The target is a glutaredoxin domain-containing protein from Verrucomicrobiota: MHRNTPTLYIQSGSHACREAMAFFAQHGVSLDVRKVDDSPQNLQRLLEVTEQTETPTFVYKDCIITDFTIEEFLDEIQTYPDILRDLGLSLEALED

The starting minibinder, which is the first reference, is: NDLAERIIRLIRRAARAFVIYIRRRRGGRSAADDKRIRRIRRQLIQLLRRLKKLTQRYFEENGASEEQAEAFIAVLDALEEALEQ

Every structure and every effect on binding described here is a computational prediction, not a measurement.

## Positions 20 and 36

Within the binder, glutamate in place of Ile20 and phenylalanine in place of Arg36 decrease the predicted affinity. Ile20 rests against the target's Glu51 and Gln52, whereas Glu20 finds no lasting partner. Phe36 still touches target Glu51 but lacks arginine's salt bridge to it and hydrogen bond to the target's Glu48 backbone. The binder shifts, and both mutations plausibly suit this acidic patch poorly. The starting design remains the reference.

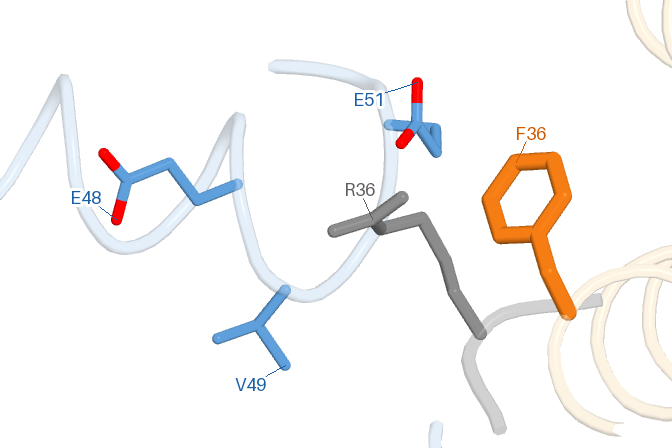
Phenylalanine (orange) in place of binder Arg36 (gray), with target Glu48, Val49 and Glu51 (blue). The close-ups each come from a single predicted structure, whose polar contacts are dashed; a bond that most other predictions lack is treated as absent in the text.

## Positions 43 and 49

With proline in place of Gln43 and glutamine in place of Arg49, predicted binding stays about the same. Gln43 lies against target Ile64 and hydrogen-bonds to Thr66, while proline only grazes the target's Ile64 and Tyr80. Position 49 has no regular contact in either form. New packing elsewhere, including binder Leu10 against target Glu72, may offset the losses. Neither mutation is kept.

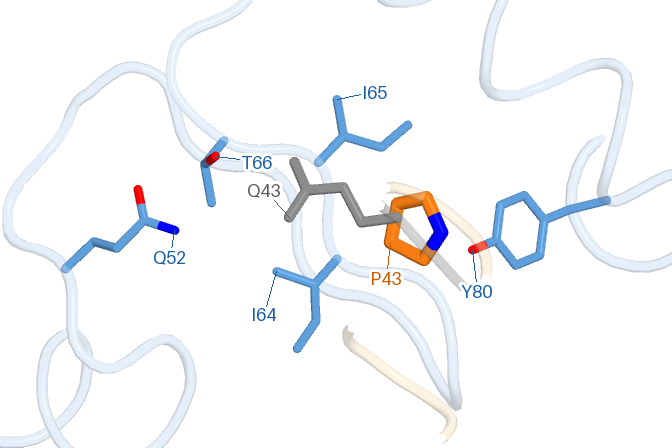
Proline in place of binder Gln43, with target Ile64, Thr66 and Tyr80.

## Positions 16 and 50

Much weaker binding is computed for leucine in place of Arg16 and tyrosine in place of Arg50. In the reference, these arginines form salt bridges with target Asp67 and Asp75 respectively, one from each of the first two helices. The mutant cannot be placed reliably on the target, so blaming the loss of these charge pairs is an inference. The reference stands.

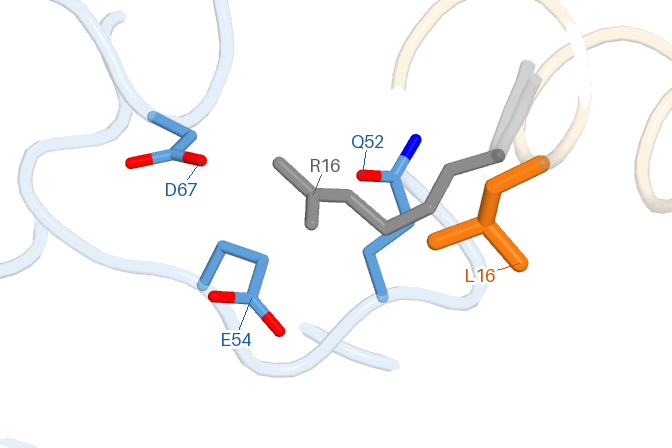
Leucine in place of binder Arg16, overlaid on the reference pose, with target Gln52, Glu54 and Asp67.

## Positions 40 and 43

Serine in place of Ile40, evaluated with proline in place of Gln43, greatly hurts predicted binding. Ile40 lightly touches target Thr50 and Ile64; in the shifted complex, serine brushes target Glu51 and proline has no steady partner. Since Pro43 is tolerated in the earlier mutant, suspicion falls on serine or the combination, perhaps because a small polar residue supports the helix less well. Both are discarded.

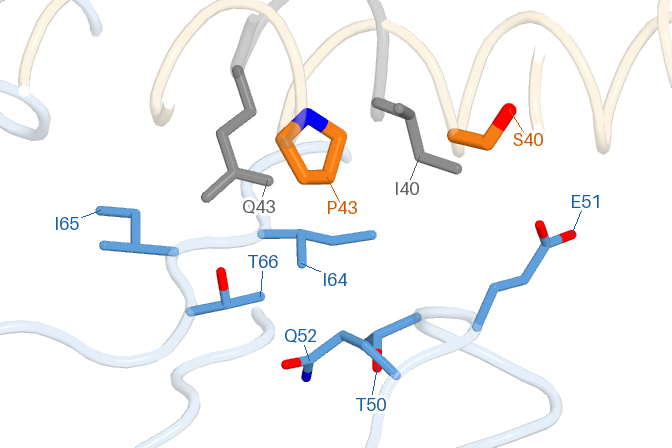
Serine and proline in place of binder Ile40 and Gln43, with target Thr50, Glu51, Ile64 and Thr66.

## Positions 39 and 50

Within the binder, isoleucine in place of Arg39 and tyrosine in place of Arg50 scarcely alter the modelled affinity. Ile39 keeps contact with target Ile64 but gives up the hydrogen bond to the target's Lys61 backbone. Tyr50 trades the salt bridge with target Asp75 for a hydrogen bond to Glu71 and packing across Glu71, Glu72 and Asp75, which may compensate. The reference is unchanged.

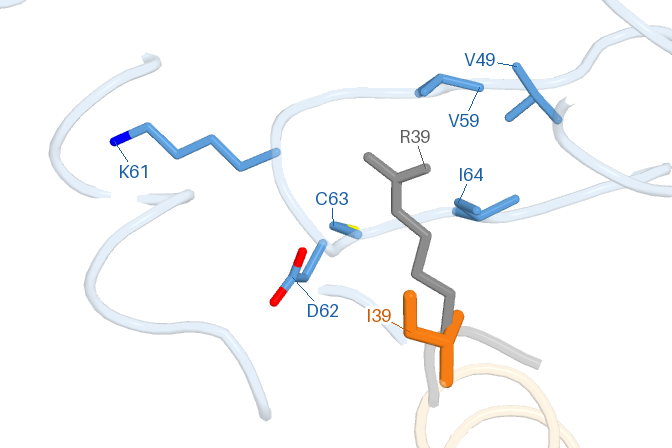
Isoleucine in place of binder Arg39, with target Lys61, Asp62 and Ile64.

## Positions 24 and 50

With histidine in place of Arg24 and tyrosine in place of Arg50, predicted binding goes down sharply. Salt bridges to target Glu51 and Asp75 both become hydrogen bonds, and binder Arg13 loses part of its hold on target Asp67 and Glu72. Tyr50 is tolerated alongside Ile39, so the largely neutral His24, or this particular pairing, may be responsible. Neither is retained.

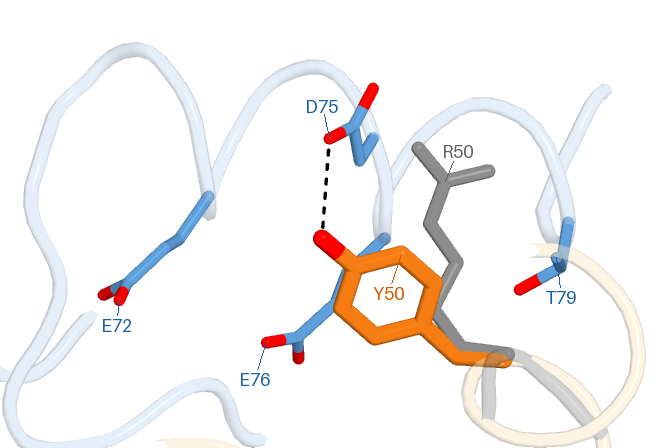
Tyrosine in place of binder Arg50, with the reference overlaid on the new pose, near target Asp75 and Glu76.

## Positions 36 and 39

Essentially unaltered binding is computed for leucine in place of Arg36 and methionine in place of Arg39. The arginines' backbone hydrogen bonds and the salt bridge to target Glu51 disappear. Leucine nevertheless leans on that glutamate, and methionine on target Asp62 and Ile64, suggesting that nonpolar chains can do much of the work at these positions. The mutant is not adopted.

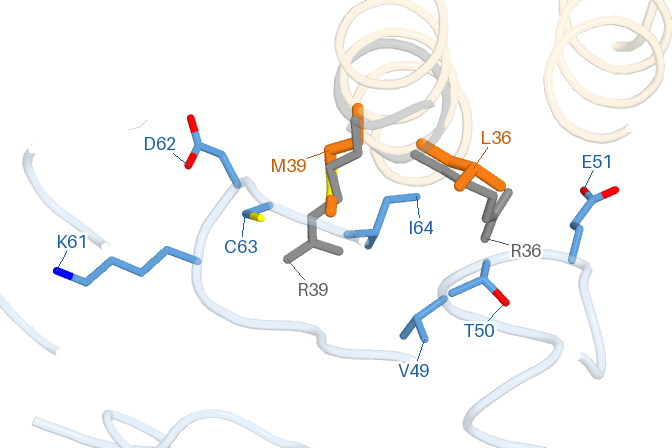
Leucine and methionine in place of binder Arg36 and Arg39, with target Glu51, Asp62 and Ile64.

## Positions 13 and 50

Lysine in place of Arg13, evaluated with histidine in place of Arg50, hurts predicted binding. Lysine preserves the hydrogen bonds to the target backbone at Thr66 and Asp67 and the salt bridge to Glu76, but not that to Glu72. Arginine's broad guanidinium group probably serves several partners better. His50 touches target Asp75 without a salt bridge, so either mutation may contribute. Both are dropped.

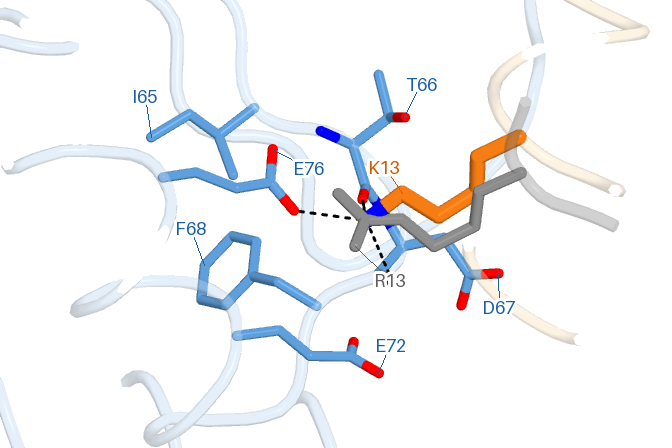
Lysine in place of binder Arg13, with target Thr66, Asp67, Glu72 and Glu76.

## Positions 6 and 9

Within the binder, glutamate in place of Arg6 and proline in place of Arg9 greatly decrease the expected affinity. Arg6 normally pairs with target Glu71, and Arg9 with target Asp67 and Glu72. No dependable complex emerges for the mutant. Charge repulsion and a proline-distorted helix are both reasonable explanations, and the reference stays.

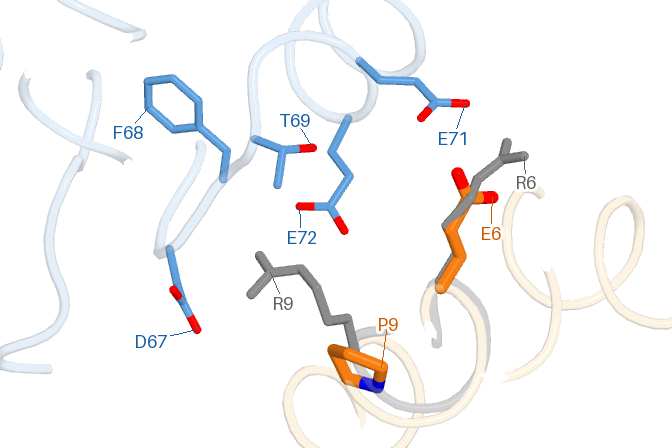
Glutamate and proline in place of binder Arg6 and Arg9, overlaid on the reference pose, with target Asp67, Glu71 and Glu72.

## Positions 43 and 47

With phenylalanine in place of Gln43 and isoleucine in place of Leu47, modelled binding falls steeply. Phe43 meets target Thr66 without glutamine's hydrogen bond, and Ile47 loses leucine's faint contact with target Glu76. The binder moves, its Arg6 leaving target Glu71 for Asp67 and Glu72. Because the tolerated Pro43 mutant also lacks that hydrogen bond, side-chain bulk or shape seems the likelier cause. Neither mutation is kept.

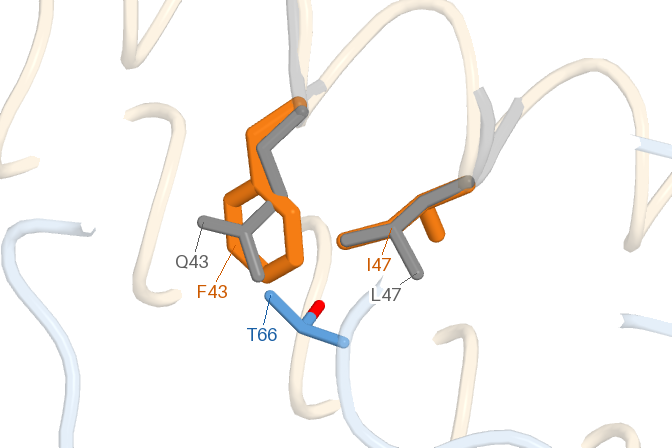
Phenylalanine and isoleucine in place of binder Gln43 and Leu47, with the reference overlaid on the new pose, near target Thr66.

## Positions 9 and 47

Far weaker binding is computed for tyrosine in place of Arg9 and phenylalanine in place of Leu47. Tyrosine cannot reproduce the salt bridges to target Asp67 and Glu72, and phenylalanine adds bulk near target Glu76. The mutant's placement is too uncertain to show which matters more, and it is set aside.

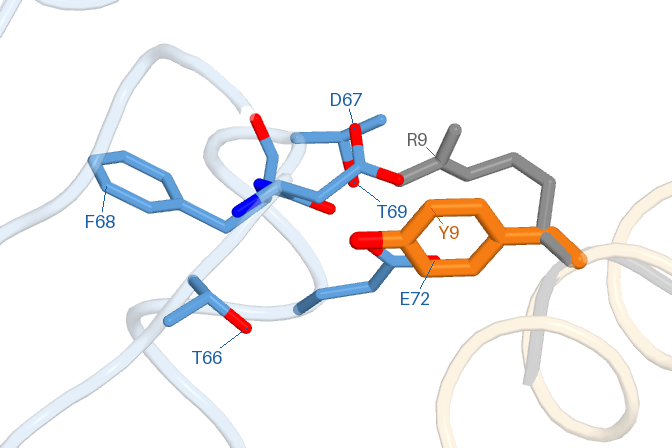
Tyrosine in place of binder Arg9, overlaid on the reference pose, with target Asp67, Thr69 and Glu72.

## Positions 47 and 50

Lysine in place of Leu47, evaluated with tyrosine in place of Arg50, severely hurts predicted binding. The pair removes a leucine bordering target Glu76 and an arginine paired with target Asp75. Lysine might seem suited to these acids, yet no trustworthy arrangement results, and contacts cannot explain the size of the loss. The reference holds.

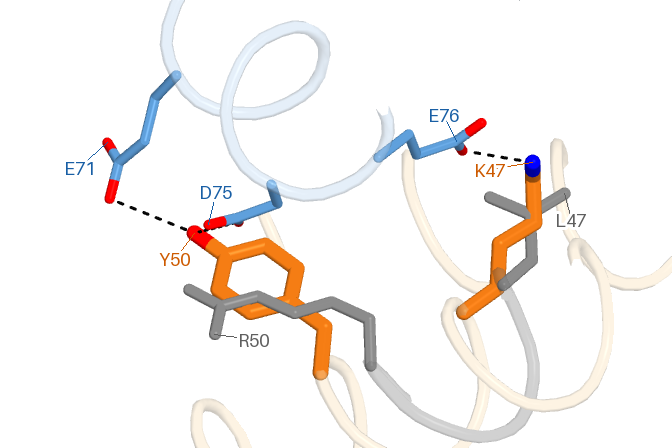
Lysine and tyrosine in place of binder Leu47 and Arg50, with target Glu71, Asp75 and Glu76.

## Positions 6 and 46

Within the binder, histidine in place of Arg6 and glutamate in place of Gln46 strongly decrease the predicted affinity. In the reference, Arg6 pairs with target Glu71, while Gln46 hydrogen-bonds to target Thr79 and touches Tyr80. The mutant's contacts are unresolved, but both mutations make the binder less positive, which probably disfavors this acidic surface. Neither is carried forward.

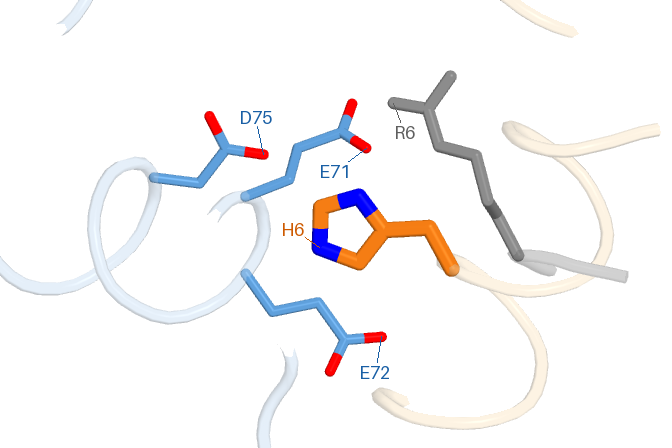
Histidine in place of binder Arg6, with target Glu71, Glu72 and Asp75.

## Positions 1 and 46

With methionine in place of Asn1 and asparagine in place of Gln46, predicted binding goes up. Met1 skims target Thr69, where Asn1 has no steady contact. The shorter Asn46 keeps the hydrogen bond to target Thr79 and packs against that residue instead of Tyr80. These modest differences do not clearly explain the gain or assign it to either mutation. This mutant becomes the reference.

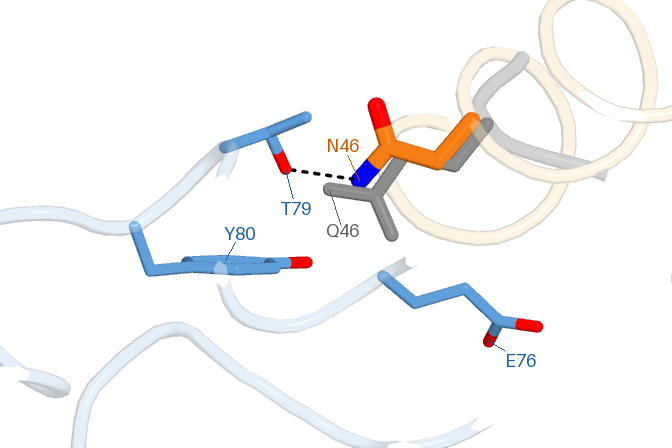
Asparagine in place of binder Gln46, with target Glu76, Thr79 and Tyr80.

## Positions 36 and 46

Tighter binding is computed for lysine in place of Arg36 and proline in place of Asn46. Lys36 keeps the hydrogen bond to the target's Glu48 backbone but loses the Glu51 salt bridge. Pro46 forgoes the hydrogen bond to target Thr79 and nestles against it and Glu76. Binder Leu47 now also presses on that glutamate, and binder Arg9 on target Thr69. The added packing may outweigh the losses, which extend to binder Arg39 and Gln43. Both mutations join Met1 in the new reference.

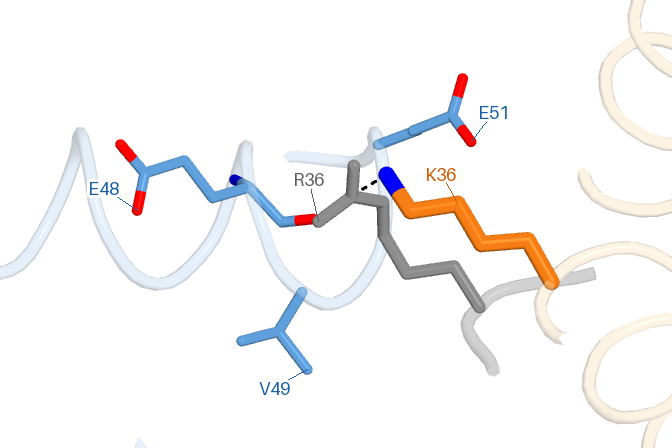
Lysine in place of binder Arg36, with target Glu48, Val49 and Glu51.

## Positions 14 and 46

Isoleucine in place of Ala14, evaluated with asparagine in place of Pro46, greatly hurts modelled binding. Neither residue at position 14 steadily touches the target. The binder shifts, and Asn46 retains contact with target Glu76 but not Thr79. As asparagine serves well in the previous reference, the bulkier, branched Ile14 may disturb the binder's own packing, although its effect is not isolated. The reference keeps Ala14 and Pro46.

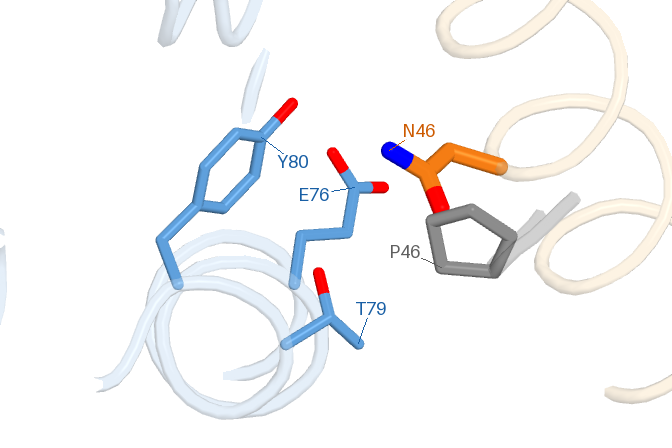
Asparagine in place of binder Pro46, with target Glu76, Thr79 and Tyr80.

## Positions 8 and 50

Within the binder, glutamate in place of Ile8 and tyrosine in place of Arg50 sharply decrease the computed affinity. Ile8 has no persistent target contact, and Arg50 in this reference rests against target Asp75. The mutant has no well-defined placement to explain the result; Glu8 might weaken the fold or the overall electrostatic attraction. Both mutations are discarded.

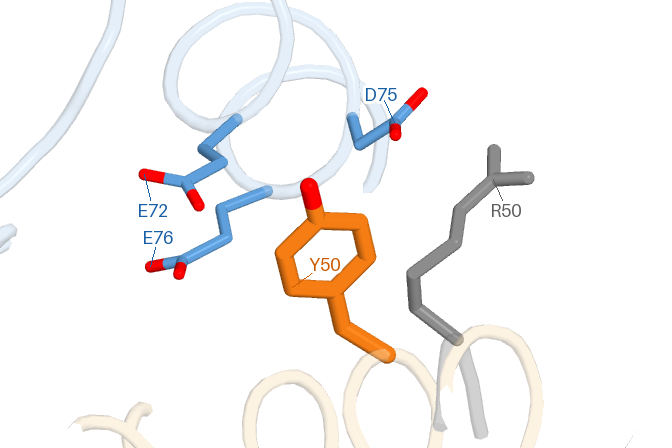
Tyrosine in place of binder Arg50, with target Glu72, Asp75 and Glu76.

## What the target asks of a binder

The best design overall, predicted to bind more tightly than the start, carries Met1, Lys36 and Pro46: MDLAERIIRLIRRAARAFVIYIRRRRGGRSAADDKKIRRIRRQLIPLLRRLKKLTQRYFEENGASEEQAEAFIAVLDALEEALEQ

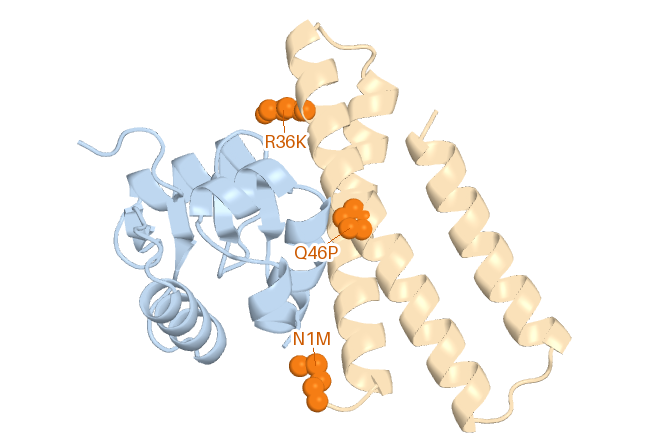
The final complex, with the target pale blue, the binder pale orange and the side chains that differ from the start as orange spheres.

The predictions favor a positively charged helical face against this acidic site. On the binder's first helix, Arg6, Arg9, Arg13 and Arg16 form salt bridges across target Asp67, Glu71, Glu72 and Glu76, with Arg9 and Arg13 also reaching the target backbone. Farther along, the binder's nonpolar Ile20 and charged Arg24 meet target Glu51. Every mutant that alters one of these positions fares worse, though always with a second mutation present.

On the second helix, the predictions allow more variety. Binder Arg42 pairs with target Asp62, but is untested by mutation. Positions 36 and 39 accept basic or flexible nonpolar chains, and compact packing by Pro46 and Leu47 around target Glu76 and Thr79 accompanies the best result. Arginine is the safer choice at binder position 50, where tyrosine is tolerated in only one pairing.

The predictions argue against adding acidic residues, replacing Leu47 or putting a bulky ring at position 43. They also counsel care with binder Ile8, Ala14 and Ile40, which touch the target little or not at all but may hold the helices in place.